# Designing a minibinder against pyridoxamine 5'-phosphate oxidase

The target is pyridoxamine 5'-phosphate oxidase from Carnobacteriaceae.

Target sequence: MNLIETYNGILNENNYLALATSVEGEANVRVVNYYENPAVPGILYIRTKNDKQKVVEFTANPVVAFATIIKSKYEYIRVQNAVIERCMEPLSEEIKLAFTKREPNFSEKNEGTVFFAIHFQSVSVTINPTSPALTVKF

Starting binder sequence: NISPKDEFEVISMGKQAVELAYDVAKKLGKRPPILKVEVPFKGKEYLVTVDVAENPDGTLDLSGVKIFLGESDGIN

The predicted pose of the binder on its target:
Amino acid sequence: MNLIETYNGILNENNYLALATSVEGEANVRVVNYYENPAVPGILYIRTKNDKQKVVEFTANPVVAFATIIKSKYEYIRVQNAVIERCMEPLSEEIKLAFTKREPNFSEKNEGTVFFAIHFQSVSVTINPTSPALTVKF
Amino acid sequence: NISPKDEFEVISMGKQAVELAYDVAKKLGKRPPILKVEVPFKGKEYLVTVDVAENPDGTLDLSGVKIFLGESDGIN
């Protein structure tokens, strides 16, 4: 089993993740669309309006957790201690490719929109509910 | 305004998010809260609320769920 290919395959087959924050010991969560560049494992991108509460929470504590949303398969990815940070603008070509991969008409020019990168050095990969999760390191 | 199929999908995503938050909260040594989860789906944003309880076997009881349509902007 090629673990990086498995990781990329799961990401490609999904388009939502649950993204959990914690601020002063209180957890919060939302569902977001994510974007990935398969050539750059260990990073996911999101975008949001700059007036959303999650932006305040990312700023207060950039340590986040996430899990991909399960729809029709059992496969999912989970990270407990990722670090989120705001992307510099204008977006690099590497980041733009992540967005255009899923949205061919993507434009970074949208007033009030901010972009974040979620960095992680490893993930937990679940292939099926009866097997132990695999650890994929980058 | 939401089809039963789409409602099921949105609720399912909200419940999965609550389970992640519950796991995070327990690792912080905190009680799981009542949670409000923003869920983007088909160009709209929904609010899923869940009153979380634990079953006797330690699993979560997420049956106390409600869904509301939020304002749509295409960006979550």

All structures and binding outcomes here are computed predictions, with no measurements behind them.

## The binder's first helix and first strand

With p.Lys27Ala and p.Glu38Met, is the binder predicted to attach better than the starting baseline? No, about as before. Binder position 27 loses its hydrogen bond to target Gln80. Position 38 loses its salt bridge to target Lys54 but keeps its backbone hydrogen bond with target Val31. Neither lost link seems essential, perhaps because water can replace such polar partners. The baseline changes only when a design improves on it, so both substitutions are dropped.

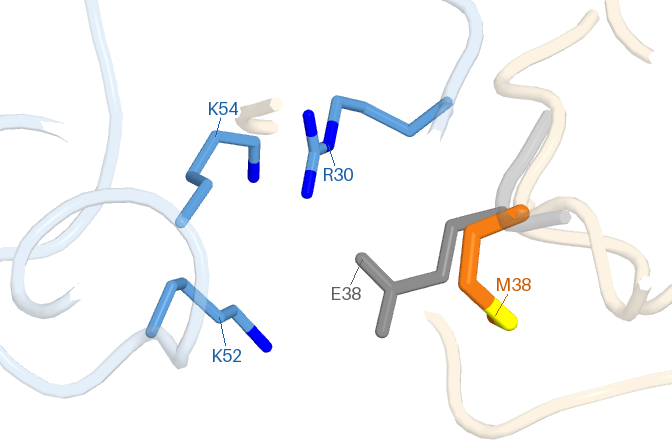
Binder p.Glu38Met near target Arg30, Lys52 and Lys54, with the old side chain gray, the new one orange and target residues blue. Only one of the repeated predictions is pictured each time, with dashes for its possible hydrogen bonds; a bond that most other predictions lack is treated as absent in the text.

Are p.Gln16Leu and p.Glu38Lys likely to hurt the interaction? Yes, they are predicted to hurt it. Binder Leu16 still touches target Ile69 but loses glutamine's packing against Ile70 and its hydrogen bond to that residue's backbone. Binder Lys38 replaces the salt bridge to target Lys54 with a like charge. Either change could contribute.

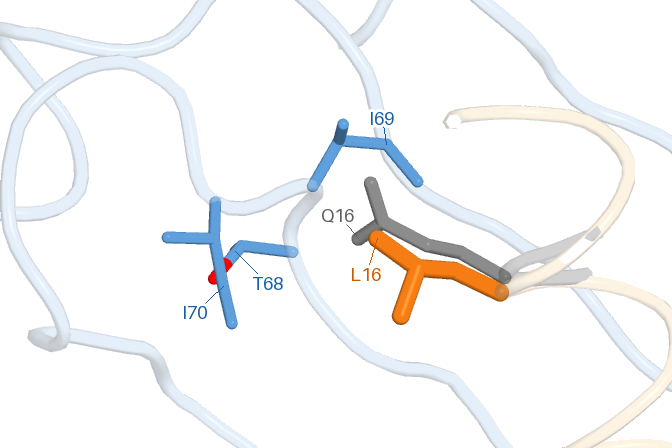
Binder p.Gln16Leu beside target Thr68, Ile69 and Ile70.

Should we expect p.Leu20Val and p.Asp23Ser to boost binding? No, expect no real change. Binder Leu20 spans target Ala18, Ala20, Ala65 and Phe66, whereas the shorter valine reaches only Ala18. Binder Ser23 holds target Arg78 by a hydrogen bond in place of a salt bridge. Keeping some nonpolar and some polar contact may be enough.

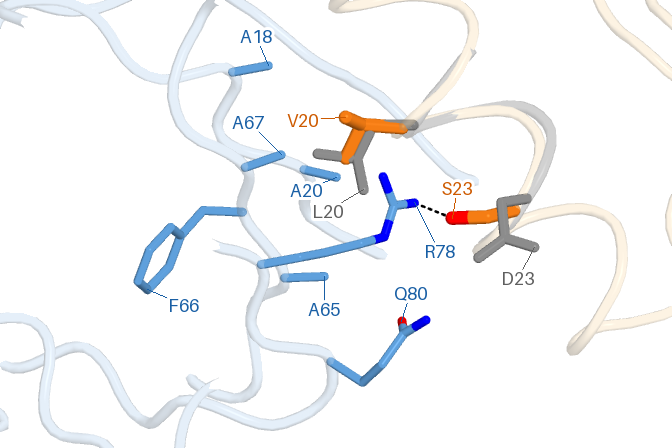
Binder p.Leu20Val and p.Asp23Ser with target Ala18, Ala20, Phe66 and Arg78.

Do p.Val18Ile and p.Pro40Leu push predicted affinity up or down? Neither direction, it seems. Binder position 18 loses only a glancing contact with target Val29. Binder Leu40 gives up proline's packing against target Tyr16 and Val31 but forms a backbone hydrogen bond with Val31. Unlike proline, leucine has a backbone NH to donate, and the gain may offset the loss.

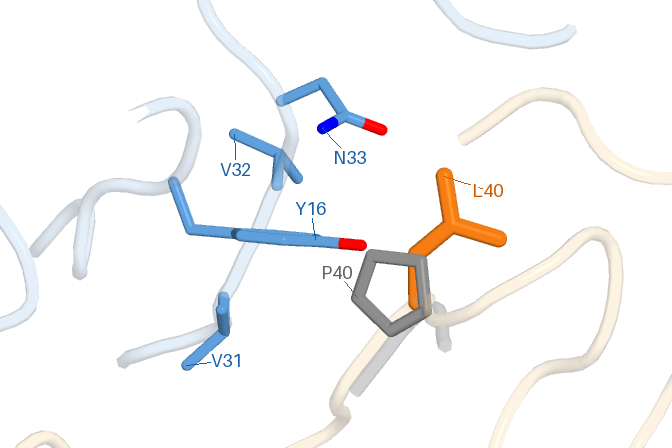
Binder p.Pro40Leu near target Tyr16, Val31, Val32 and Asn33.

## The helix face against the target's strands

After p.Ala25Val and p.Leu28Phe, does the modelled binder attach better? No, much as before. Binder position 25 still only grazes target Ala27, while position 28 shifts its contact from target Gly25 to Ser22. The added bulk appears to relocate packing without improving it.

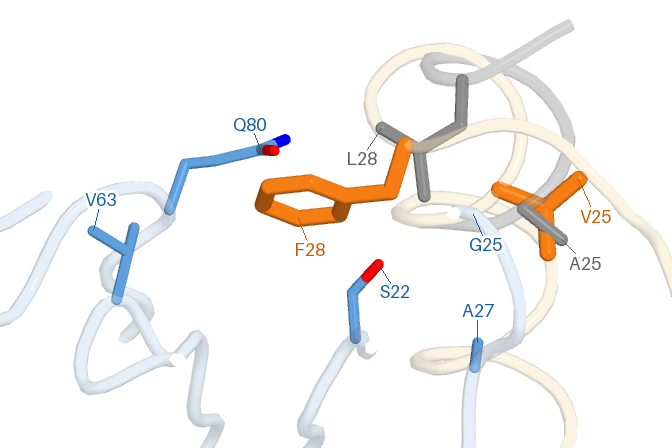
Binder p.Leu28Phe and p.Ala25Val near target Ser22, Gly25 and Ala27.

Is the interaction likely to suffer from p.Leu20Ser and p.Lys30Arg? Yes, weaker binding is predicted. Binder Ser20 merely brushes target Ala18, Ala67 and Arg78, and Arg30 rests against target Glu26 instead of Gly25. A small polar serine plausibly covers leucine's nonpolar patch poorly, although the two substitutions cannot be separated here.

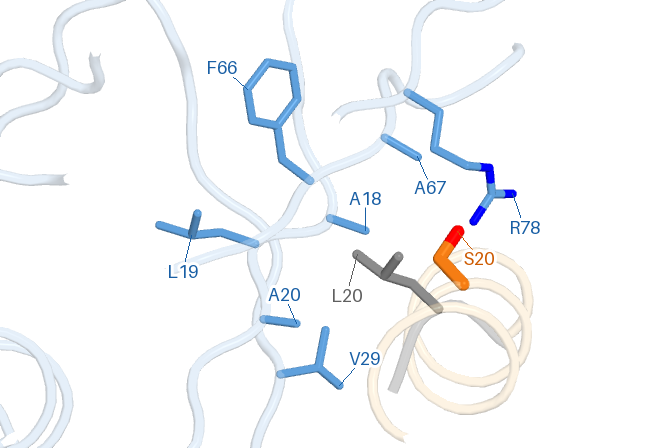
Binder p.Leu20Ser with target Ala18, Ala20, Phe66, Ala67 and Arg78.

Can we expect a boost from p.Ala17Val and p.Leu20Val? No, expect a large decline. Binder Val17 adds target Ala18 to alanine's contact with Val29, while Val20 again reaches only target Ala18. Elsewhere, binder Lys27 loses target Gln80 and binder Pro40 loses target Tyr16. Since Val20 is tolerated alongside Ser23, crowding at position 17 is a reasonable suspicion, alone or combined with the shorter residue 20.

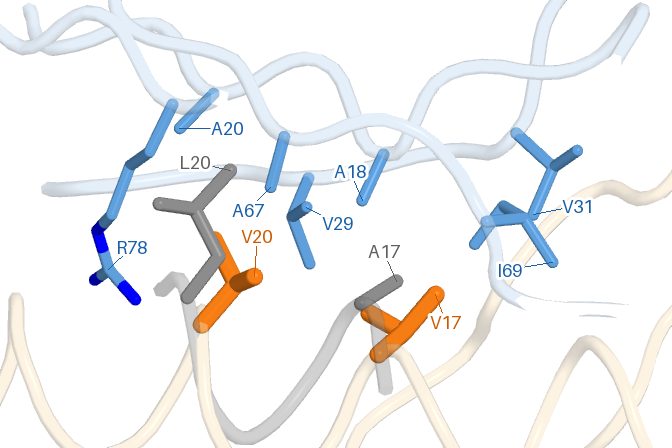
Binder p.Leu20Val and p.Ala17Val near target Ala18, Ala20, Val29 and Val31.

Which way do p.Leu20Val and p.Ala25Phe move computed affinity? Neither way, apparently. Binder Val20 keeps target Ala18 and Phe66 but loses Ala20 and Ala65, while Phe25 turns a faint touch on target Ala27 into real packing. Valine at 20 is again tolerated in a binder that retains Ala17.

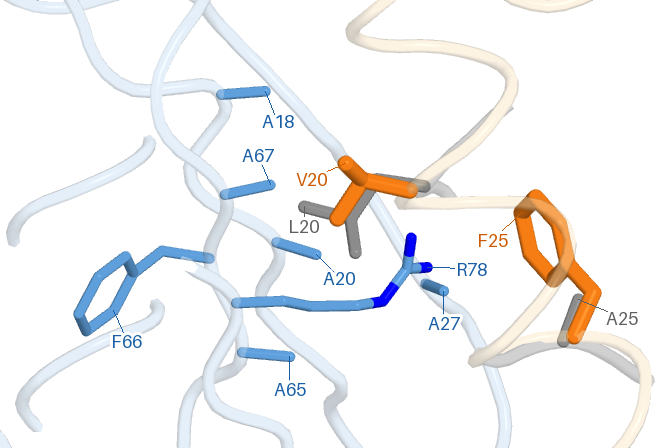
Binder p.Leu20Val and p.Ala25Phe with target Ala18, Ala27 and Phe66.

Is attachment predicted to improve with p.Gln16Ala and p.Ala17Leu? No, the modelled binder attaches far less well. It cannot be placed reliably on the target, so its new contacts are unknown. Alanine cannot supply glutamine's hydrogen bond to target Ile70, and leucine may not fit where binder Ala17 meets target Val29.

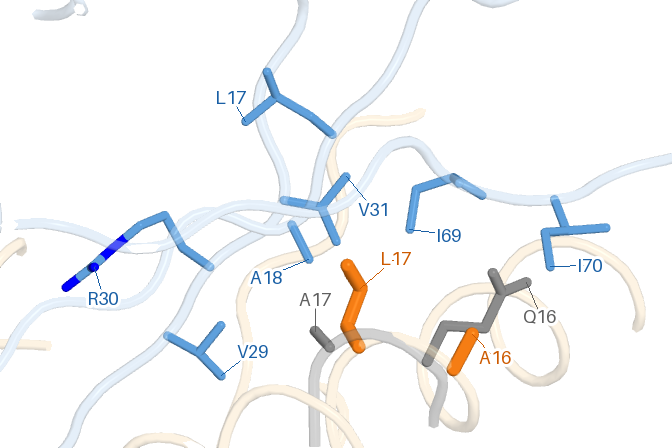
Binder p.Ala17Leu and p.Gln16Ala, laid onto the baseline's pose, near target Ala18, Val29, Ile69 and Ile70.

## The helix flanks and the neighbouring strand

Would p.Asp23Ser and p.Lys30Gly be expected to hurt the interaction? No, it is predicted to stay about the same. Binder Ser23 again trades the salt bridge with target Arg78 for a hydrogen bond, and Gly30 lets go of target Gly25. Both original side chains look dispensable in this baseline.

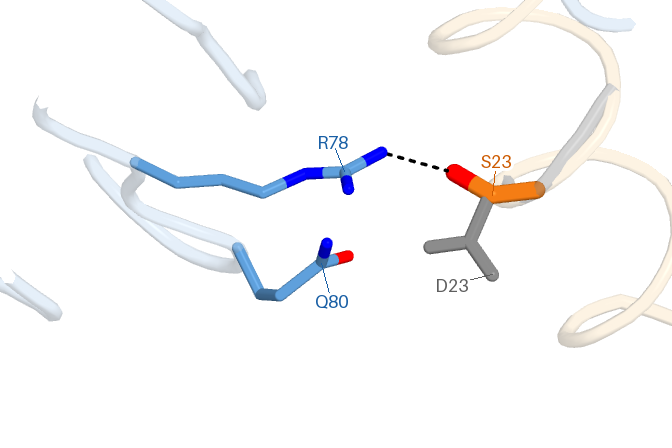
Binder p.Asp23Ser beside target Arg78 and Gln80.

Should we expect stronger binding from p.Asp23Gly and p.Phe41Leu? No, expect much the same. Binder Gly23 has no lasting contact with the target, and Leu41 skims target Tyr16 as phenylalanine does. Even a hydrogen bond from position 23 to target Arg78 thus seems unnecessary.

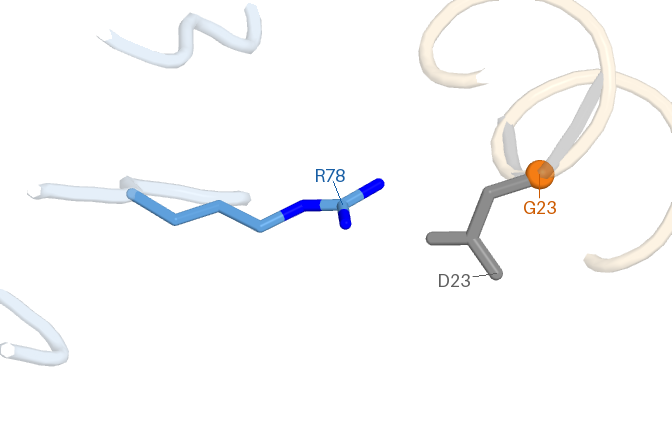
Binder p.Asp23Gly beside target Arg78.

Does predicted affinity rise or fall with p.Ala21Val and p.Asp23Phe? Neither, it seems. Binder Val21 extends alanine's contact with target Val29 to Ala27 and Asn28. Binder Phe23 lies against target Arg78 and Gln80 without a salt bridge. Broader packing brings no evident advantage, perhaps because other contacts slip, including binder Leu20 on target Ala65.

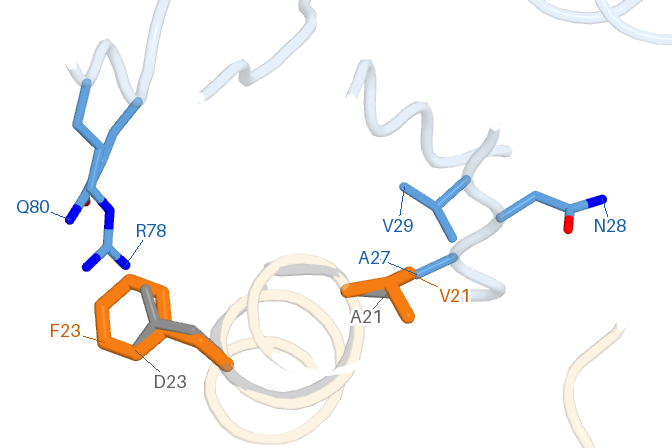
Binder p.Ala21Val and p.Asp23Phe with target Ala27, Asn28, Val29, Arg78 and Gln80.

Do p.Ala21Gly and p.Val39Ala make the modelled binder attach better? No, about as before. Binder Gly21 retains only light contact with target Ala27 and Val29, while Ala39 still reaches target Val31. Position 21 appears forgiving, since designs with a smaller or a larger residue there fare alike.

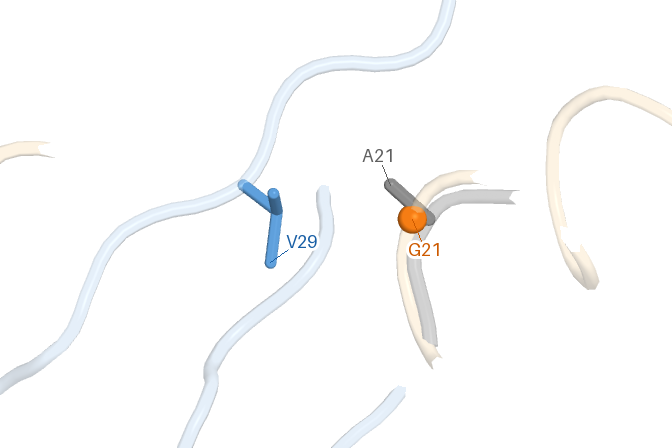
Binder p.Ala21Gly beside target Val29.

## The binder's strands and loops

Are p.Ala53Val and p.Ile67Lys likely to harm the interaction? No, they are predicted to help, and this design becomes the baseline. Neither position, in the binder's second and third strands, has a steady target contact before or after. Elsewhere, binder Lys30 switches from packing against target Gly25 to hydrogen bonding with its backbone, and binder Val37 gains target Val29. An indirect effect through the fold is possible, but direct contacts do not explain the gain.

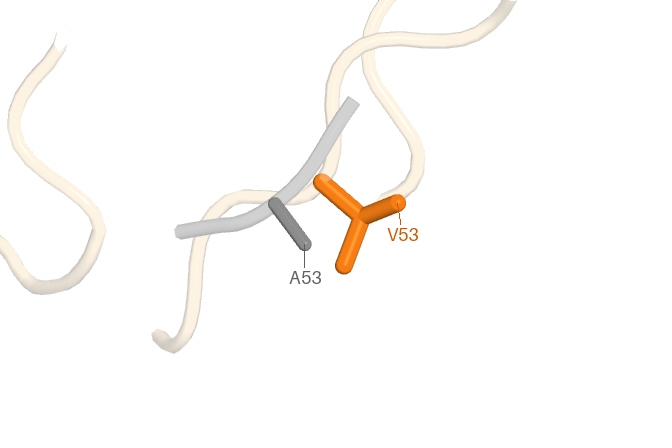
Binder p.Ala53Val, with no target residue close enough to draw.

Is a boost over this new baseline expected from p.Phe41Gln and p.Ile75Leu? No, expect a steep decline. Binder Gln41 turns a light touch on target Tyr16 into a hydrogen bond. However, Leu75 loses isoleucine's hold on target Arg47, Thr48 and Lys49, and binder Lys30 loses its links to target Gly25 and Glu26. Side-chain branching may matter for seating the binder's tail, though neither substitution is tested alone.

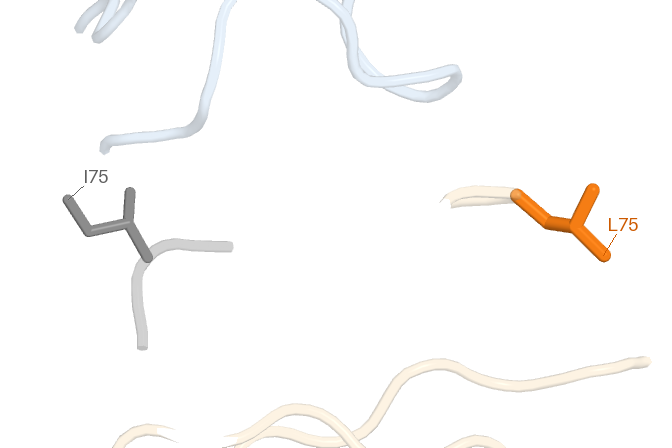
Binder p.Ile75Leu, with the old binder laid onto the new pose and no target residue close enough to draw.

Do p.Pro33Lys and p.Gly64Ala send predicted affinity up or down? Up, and both join the baseline. Binder positions 33, in a loop, and 64, in the third strand, make no steady target contact in either design. Yet binder Leu20 now also reaches target Arg78, and Leu28 gains target Ser22 and Glu26, while binder Glu45 and Asn76 lose some contacts. Replacing proline and glycine alters backbone freedom, which might reseat the helix, but the cause is uncertain.

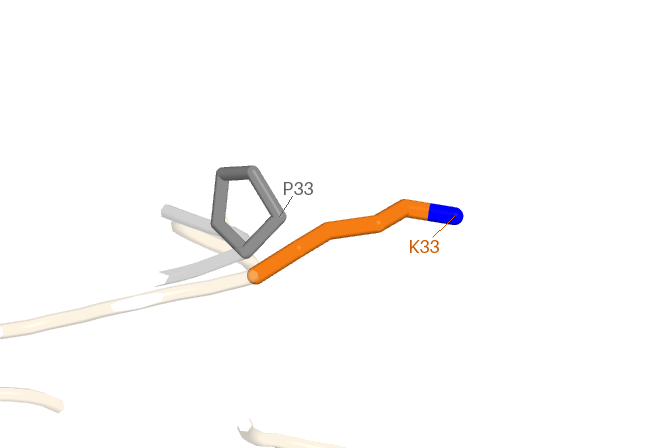
Binder p.Pro33Lys, with no target residue near enough to show.

## The helix near target Ile69 and Val29

With p.Gln16Trp and p.Lys27Thr, is the binder predicted to attach better than the updated baseline? No, less well. Binder Trp16 adds packing against target Ala67 and Tyr76, and hydrogen bonds to the backbone of Thr68 instead of Ile70. Binder Thr27 loses the bond to target Gln80. In the tail, binder Asp73 loses its salt bridge to target Lys49, and Ile75 slips from target Arg47 and Thr48. Local gains may come at the expense of the overall fit.

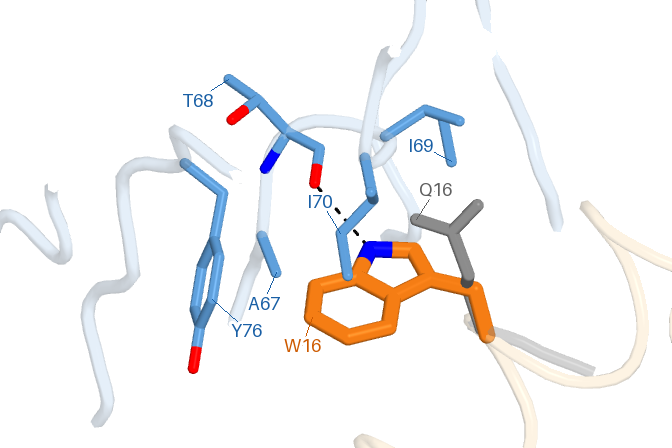
Binder p.Gln16Trp with target Ala67, Thr68, Ile69, Ile70 and Tyr76.

Are p.Met13Trp and p.Glu38Asn expected to weaken the interaction? Yes, a large loss is predicted. Binder Trp13 keeps methionine's contacts with target Tyr16 and Ile69 and adds Lys71, while Asn38 preserves the backbone bond to target Val31. Farther along the helix, binder Leu20 loses target Arg78, and Leu28 loses target Ser22 and Glu26. The bulky ring may displace the helix, though asparagine, a weak strand former, could also contribute.

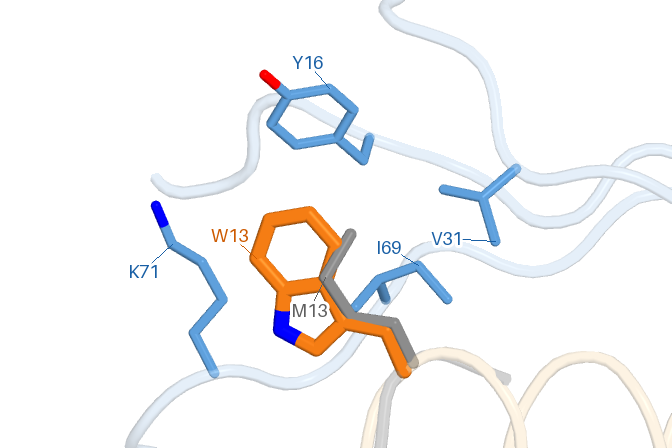
Binder p.Met13Trp near target Tyr16, Val31, Ile69 and Lys71.

Should we expect p.Ala17Pro and p.Val24Ala to strengthen binding? No, expect a sharp drop. No trustworthy arrangement of the complex emerges, so contacts cannot explain it. Proline may disrupt the binder's helix where Ala17 meets target Val29, and alanine offers target Ala27 less surface than valine does.

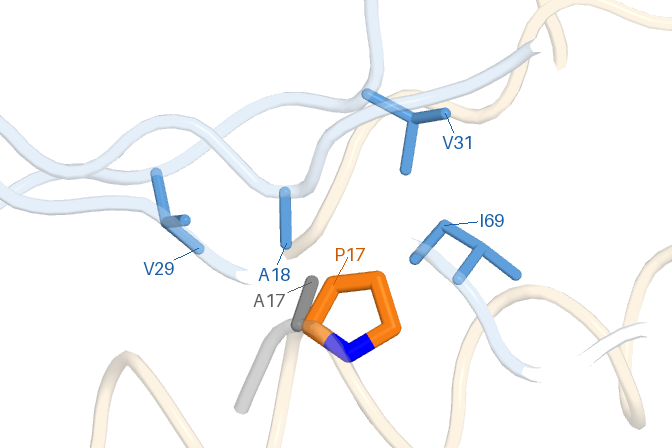
Binder p.Ala17Pro with target Ala18, Val29, Val31 and Ile69.

## The whole interface

The best design carries p.Pro33Lys, p.Ala53Val, p.Gly64Ala and p.Ile67Lys. It is predicted to bind far better than the starting binder, and its interface is modelled with confidence.

Final binder sequence: NISPKDEFEVISMGKQAVELAYDVAKKLGKRPKILKVEVPFKGKEYLVTVDVVENPDGTLDLSAVKKFLGESDGIN

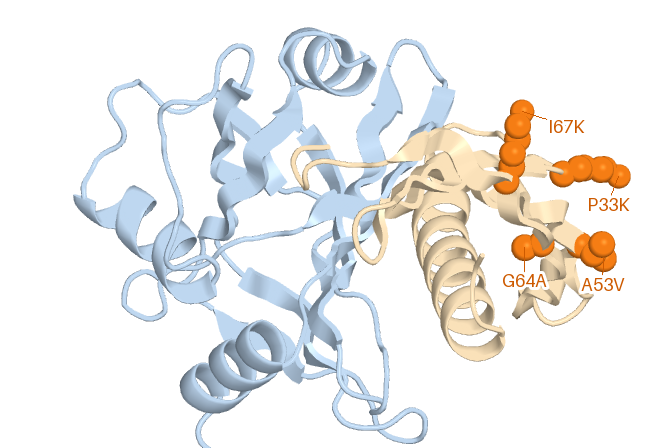
The final complex, with the target pale blue, the binder pale orange and side chains that differ from the start as orange spheres.

The predictions favor a binder helix with a closely fitted, mostly nonpolar face. Met13 meets target Tyr16 and Ile69, Gln16 bonds to the backbone of target Ile70, and a small Ala17 sits against target Val29. Leu20 covers the patch around target Ala18 and Phe66, where valine sometimes suffices. Beside the helix, the backbone of binder residue 38 pairs with target Val31, and the tail's Ile75 rests on target Arg47, Thr48, Lys49, Asn110 and Thr113.

Binder positions 21, 23 and 25 accept varied side chains. The predictions argue against valine, leucine or proline at 17, serine at 20, tryptophan at 13, and replacing Gln16 or Ile75, although each warning rests on paired substitutions. They favor preserving the contact face while exploring the loops and strands that support it.